The target is CoA pyrophosphatase.

Target sequence: MSDRMLRDRLLATLAGSRPPADLVREARLGVHGDVPAGLMRPEQPRPAAVLVPVVDRADGPGLMLTRRTDHLPDHPGQICFPGGSFEAQDADAVSAALREMQEEVGIGPAGIRVEGFLPPYLTITGFAVAPVVGLLQPDYQTAPDPFEVAEVFEVPLAHALDPDQHQVVDVTVRGQALSYYQIDWQGYRIWGATAAMIVGLSRMMREQ

Starting binder sequence: DDIEEALEELMPEIRKLIEEYGPEDDDGRQFILMIAEAMLVNMAENHGLDEDEFDDLLDEFEDMVQEAFEEAAQ

This is the structural model for those sequences.
Amino acid sequence: MSDRMLRDRLLATLAGSRPPADLVREARLGVHGDVPAGLMRPEQPRPAAVLVPVVDRADGPGLMLTRRTDHLPDHPGQICFPGGSFEAQDADAVSAALREMQEEVGIGPAGIRVEGFLPPYLTITGFAVAPVVGLLQPDYQTAPDPFEVAEVFEVPLAHALDPDQHQVVDVTVRGQALSYYQIDWQGYRIWGATAAMIVGLSRMMREQ
Amino acid sequence: DDIEEALEELMPEIRKLIEEYGPEDDDGRQFILMIAEAMLVNMAENHGLDEDEFDDLLDEFEDMVQEAFEEAAQ
Repeated sequence: MSDRMLRDRLLATLAGSRPPADLVREARLGVHGDVPAGLMRPEQPRPAAVLVPVVDRADGPGLMLTRRTDHLPDHPGQICFPGGSFEAQDADAVSAALREMQEEVGIGPAGIRVEGFLPPYLTITGFAVAPVVGLLQPDYQTAPDPFEVAEVFEVPLAHALDPDQHQVVDVTVRGQALSYYQIDWQGYRIWGATAAMIVGLSRMMREQ
Repeated sequence: DDIEEALEELMPEIRKLIEEYGPEDDDGRQFILMIAEAMLVNMAENHGLDEDEFDDLLDEFEDMVQEAFEEAAQ
């Protein structure tokens, strides 16, 4: 399949997607087999949104990710989508995702075309995440916040979505098994919630 | 008081993870910090902490975990 066809398949997959009607409830219902029930409290997950930025390159779409700075107390050095908790000014998940993208990466809403939504994801740290997929043009310009973001980079979307690249890592915590996904690209290690959302998108596209 | 005791009860599991991965494994560190936050979230909800109380507690707990990494590296 050509990389151009991958872009078209992505957009076709997203065309039927909708924002969550009840983010917290839908995130709880989507946690089948991904997280042991004993590691989080499902009653009051905090709402959050991420932007899943897809760069519309003629020779194949890219997936944009950030590396967090090492001095942050939460998730130092981790590879993430731009995003965070809802704030009072956010009208919806799209507004929150676009705001976080601008704050962290420096790309404003005019440079992003929202194409759809991934299913909500419940993190083991108690967030109900609404992933918003946005399309960017290849000539984008970044102005990352150097306090929060050490690096902005792209992974080929074809690599990220390839099931052969999706590793399952098993660990035991407090006597309970925990599994998470990991995707490696050129020394970048994508794992946890970020990898799970990518795996989820891959599954959505295959089920068409 | 009860919160301080609850924080100390989380640390034995954190130290086990640090020992398993090794204190200088950067990927292990990222995983351990994520697990530590998840454990703290569960503890904080059991004690009914509000958002500001949780944020303060998170900073304190992350300092405890960082100290455990440093102790294990010595």

All structures and binding outcomes described here are computed predictions, and none has been tested by experiment.

In the first round, after N42V+M64R, the binder is predicted to bind more loosely. The swaps remove an amide from its second helix and add a positive charge to its third. Neither the starting design nor the variant docks convincingly, so no contact explains the decline, and the starting design remains the incumbent.

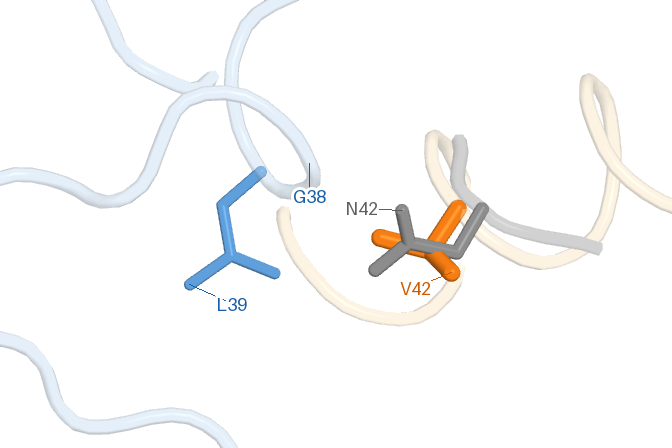
N42V near target G38 and L39, with the old binder laid onto the new pose, the old side chain in gray, the new in orange and target residues in blue. Throughout, dashed lines are the polar contacts of just the one model drawn; some don't hold up in repeat predictions, and the text doesn't count them.

The second round evaluates E37V+F54Q, which hurts predicted binding. The binder's second helix trades an acid for a small hydrophobe, and its third an aromatic ring for an amide. Its placement remains uncertain.

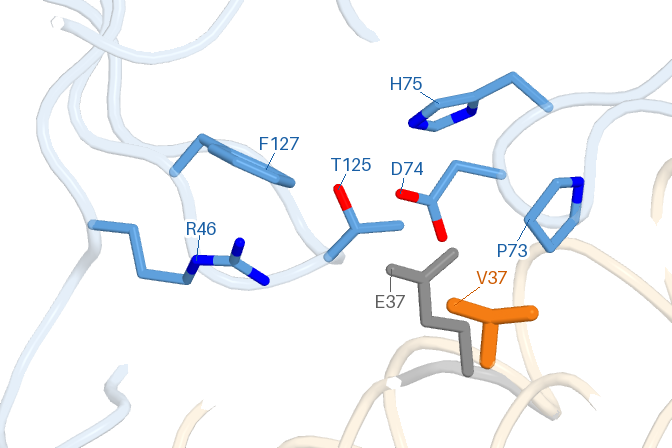
E37V with target R46, P73, D74, H75, T125 and F127.

For E13Q+E62R, the predicted outlook is negative. Neutralizing a glutamate in the first helix and reversing a charge in the third makes the binder less acidic, but yields no trustworthy interface.

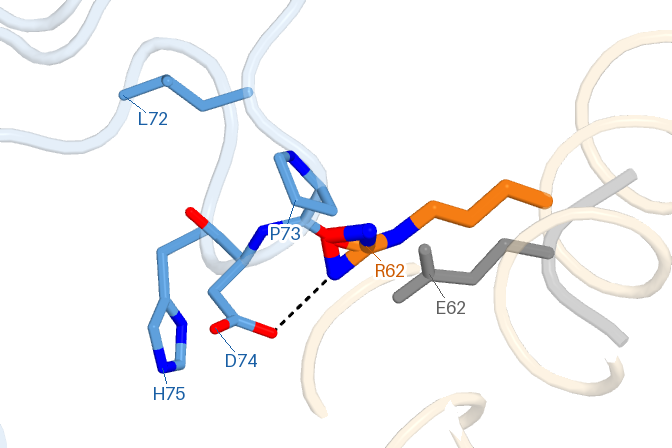
E62R with target L72, P73, D74 and H75.

After F31L+M34Q+N42R, the modelled binding is weaker than the incumbent's. The binder's second helix loses an aromatic ring and a thioether and gains a charge. Without a settled pose, their effects cannot be separated.

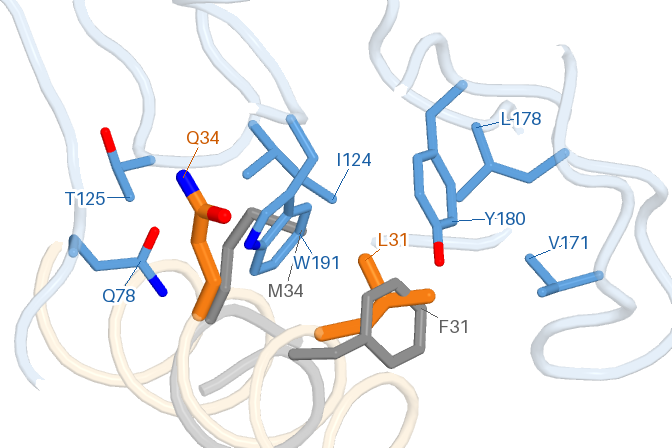
F31L and M34Q with target Q78, I124, T125, V171, Y180 and W191.

Round five tests Q30M+E62Q, which lowers predicted affinity. The binder gives up an amide in its second helix and a charge in its third, and still finds no definite position on the target.

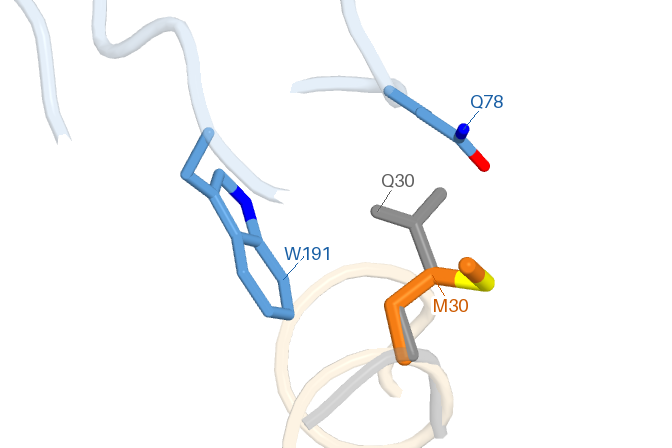
Q30M near target Q78 and W191, with the old binder laid onto the new pose.

The computed outlook for F31L+L33Q+N42V is unfavorable. These swaps redistribute hydrophobic and polar groups along the binder's second helix, with no reliable contacts to account for the result.

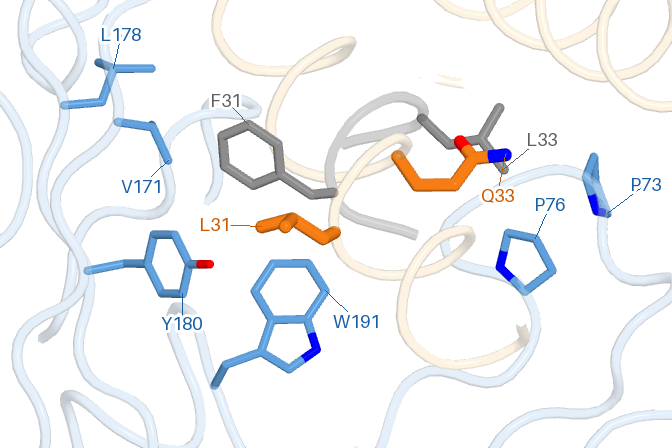
F31L and L33Q with target P73, P76, V171, L178, Y180 and W191.

After E37I+E62L, the binder is expected to hold less tightly. Aliphatic side chains replace glutamates in its second and third helices, but the added hydrophobicity does not produce a credible complex.

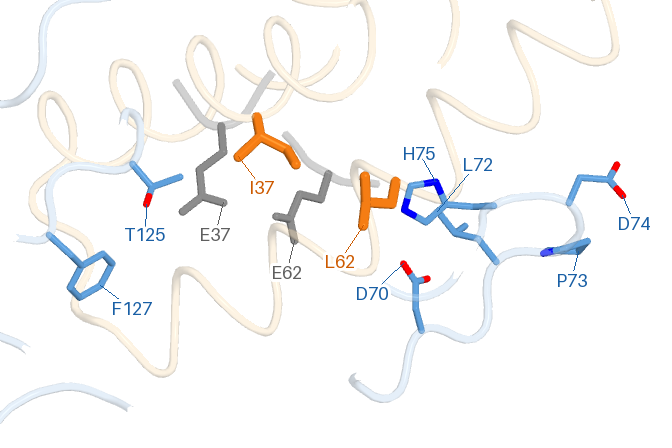
E37I and E62L with target L72, P73, D74, H75, T125 and F127.

Round eight assesses Q30D+E37Y+E45Q, which harms predicted binding. The binder's second helix gains an acid near its start and loses two farther along, one to an aromatic ring. The docking is again too uncertain to interpret.

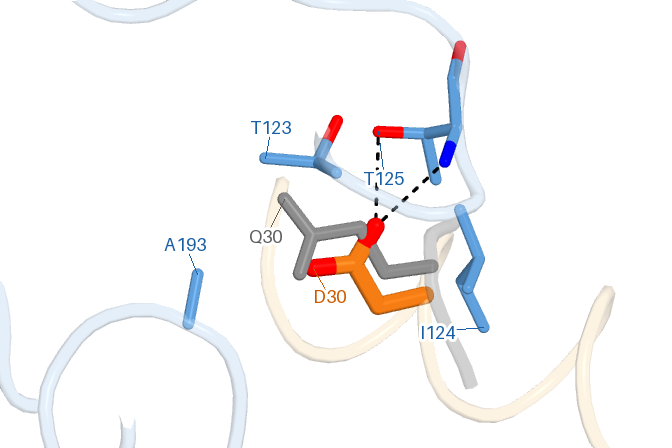
Q30D near target T123, I124, T125 and A193, with the old binder laid onto the new pose.

For A38L+V41P, the binding forecast is negative. Leucine adds bulk to the binder's second helix and proline tends to disrupt helical hydrogen bonding, although no dependable pose shows whether either matters. The starting design is still the incumbent.

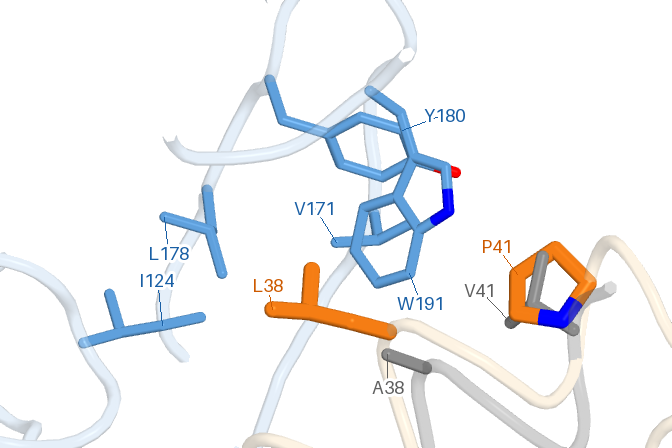
A38L and V41P with target I124, V171, L178, Y180 and W191, the old binder laid onto the new pose.

After D27I+L33Q+F54Y, the binder is predicted to bind far more tightly, and this variant becomes the incumbent. A well-defined pose appears. In the binder's second helix, I27 rests against target R189 and Q33 against target P76, while Y54, in the third helix, only grazes target R46. Isoleucine may suit the aliphatic stretch of an arginine side chain, and glutamine the exposed backbone of a target loop. No swap can be credited alone, and L33Q gave no stable placement with its different partners in round six.

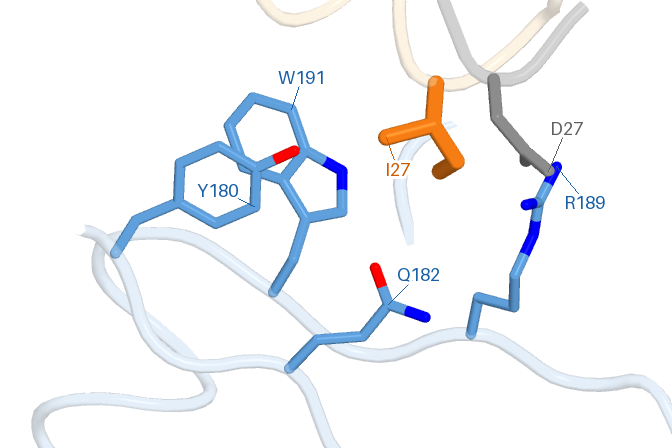
D27I with target Y180, Q182, R189 and W191.

Round eleven evaluates E13Q+M34N+N42V, which badly hurts predicted binding. In the incumbent, binder E13 forms a salt bridge with target R174, binder M34 lies against target I124 and W191, and binder N42 touches target L39 and hydrogen bonds to the backbone of target M40. The swaps remove the charge, the nonpolar reach and the hydrogen-bonding amide, respectively, and the pose is no longer reliable. Any of these losses could contribute.

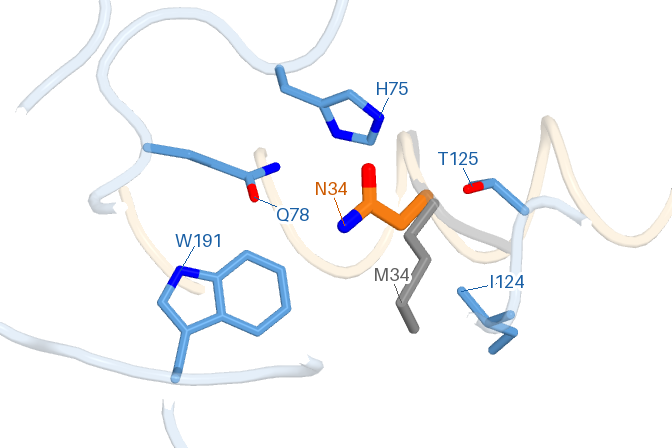
M34N with target H75, Q78, I124, T125 and W191.

For E37I+E62L, now made on the current incumbent, the predicted outlook is positive, and the pair is carried forward. Binder I37 sits against target T125, as the glutamate did. Binder L62 settles onto target P73 and D74, which E62 only brushed, plausibly because leucine complements the proline ring and avoids placing one acid beside another. Elsewhere, binder Q33 gains hydrogen bonds to the backbone of target P73 and H75, while the backbone of binder E51 loses its hydrogen bond to target R46. The contrast with round seven suggests that this pair helps only when the rest of the binder already supports a pose.

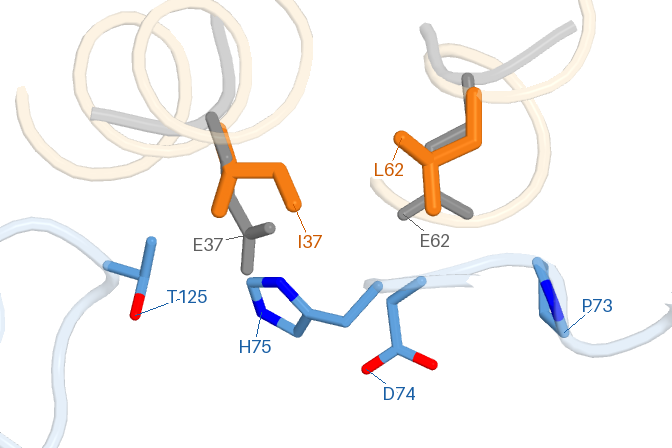
E37I and E62L with target P73, D74, H75 and T125.

After M34Q+V41A, modelled binding is much weaker. Binder Q34 hydrogen bonds to target H75 and Q78 and still meets target W191, but gives up methionine's contact with target I124. Binder V41 had nestled against target P42, T125 and G126, whereas alanine scarcely reaches T125. Binder N42 also loses its bond to the backbone of target M40. The new polar contacts apparently cannot repay these losses.

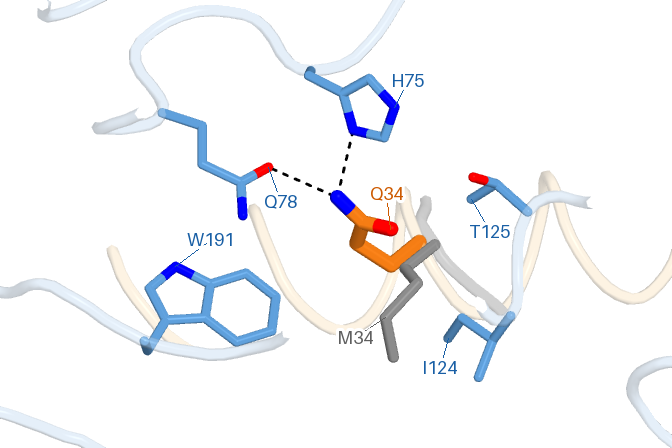
M34Q with target H75, Q78, I124, T125 and W191.

Round fourteen examines L17I+I35L, which leaves predicted binding about the same, so the incumbent stands. In the binder's first helix, I17 leans on target V173 and R174, where leucine only skimmed V173. In the second, L35 lies more firmly on V173 but loses isoleucine's faint contacts with target P36 and I124. Both swaps preserve size and hydrophobicity, which may explain the tolerance.

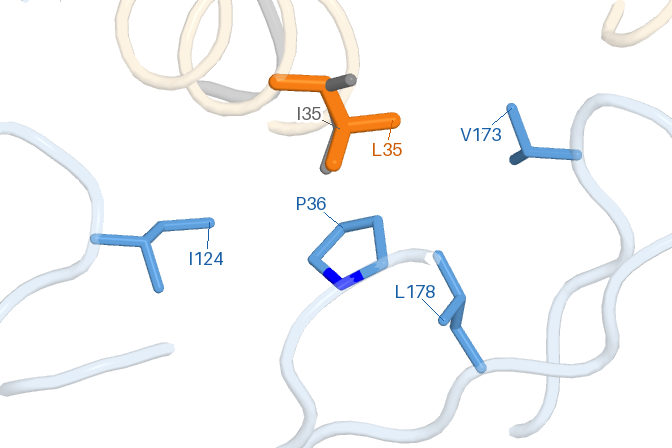
I35L with target P36, I124, V173 and L178.

The computed outlook for M34Q+N42V+L58K is strongly negative. Binder Q34 again bonds to target Q78 and leaves target I124. Binder V42 cannot make asparagine's hydrogen bond to target M40 and retains only a glancing contact with target L39. Binder K58, in the third helix, forms a salt bridge with target D74 where leucine had no lasting partner. Elsewhere, binder E13 exchanges its salt bridge with target R174 for a bond to that residue's backbone, binder M39 shifts from target L39 to R174, and binder I27 leaves target W191. The new charge pair seems insufficient to offset so widespread a disturbance.

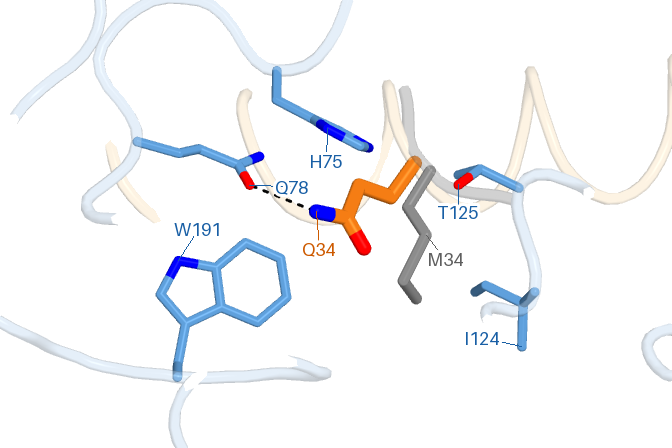
M34Q with target H75, Q78, I124, T125 and W191.

After E13Q+D26E+E45D, the binder is expected to bind much more loosely. Binder Q13 still hydrogen bonds to target R174 but cannot form a salt bridge. Binder position 26 has no persistent partner with either acid. Binder E45 had lain along target P42 and E43 and bonded to the backbone of E43 and Q44, whereas the shorter aspartate reaches only E43. Binder I27 also loses target W191. The lost charge at 13 and lost reach at 45 are plausible causes, though neither is isolated.

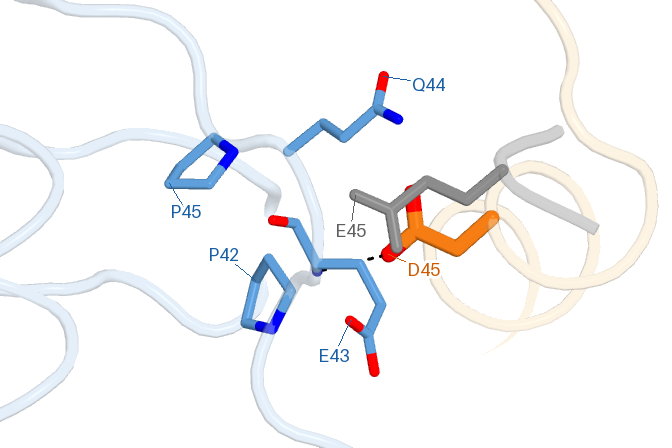
E45D with target P42, E43, Q44 and P45.

The best design overall is the incumbent from round twelve, carrying D27I+L33Q+E37I+F54Y+E62L. It has a confidently modelled interface and is predicted to bind far better than the starting design.

Final binder sequence: DDIEEALEELMPEIRKLIEEYGPEDDIGRQFIQMIAIAMLVNMAENHGLDEDEYDDLLDEFLDMVQEAFEEAAQ

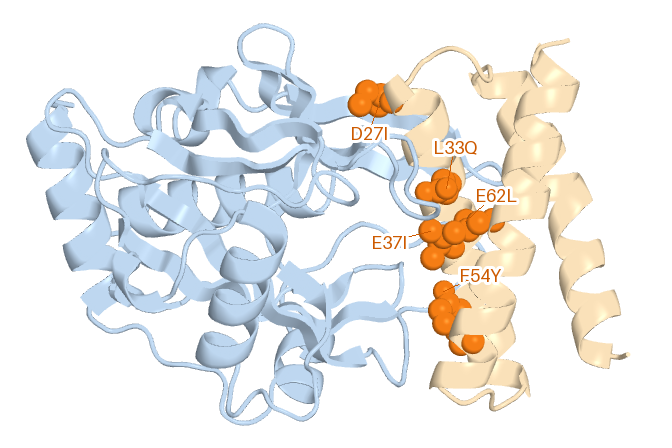
The final complex, with the target in pale blue, the binder in pale orange and the side chains that differ from the start as orange spheres.

For this target, the predictions favor a binder whose second helix presents a continuous nonpolar face. Binder I27 covers target R189 and W191, binder F31 meets target V171, V173, Y180 and W191, and binder M34 spans target I124 and W191. Binder A38 continues the face at target I124, with I37 and V41 at target T125, while L62 from the third helix covers target P73 and D74.

Around this face, the models favor polar side chains that reach the target's backbone: binder Q30 to target P76 and G77, Q33 to target P73 and H75, N42 to target M40, E45 to target E43 and Q44, and Y21 to target T172. Acids pair with the target's arginines, binder E13 with R174, D25 with R189, and E51 and D55 with R46.

The predictions tolerate the paired leucine and isoleucine exchange at binder positions 17 and 35. They argue against an amide at 34, alanine at 41, valine at 42, a neutral residue at 13 and a shorter acid at 45, although each was tested only alongside other swaps. In these models, a new hydrogen bond or salt bridge does not make up for disrupting the existing fit.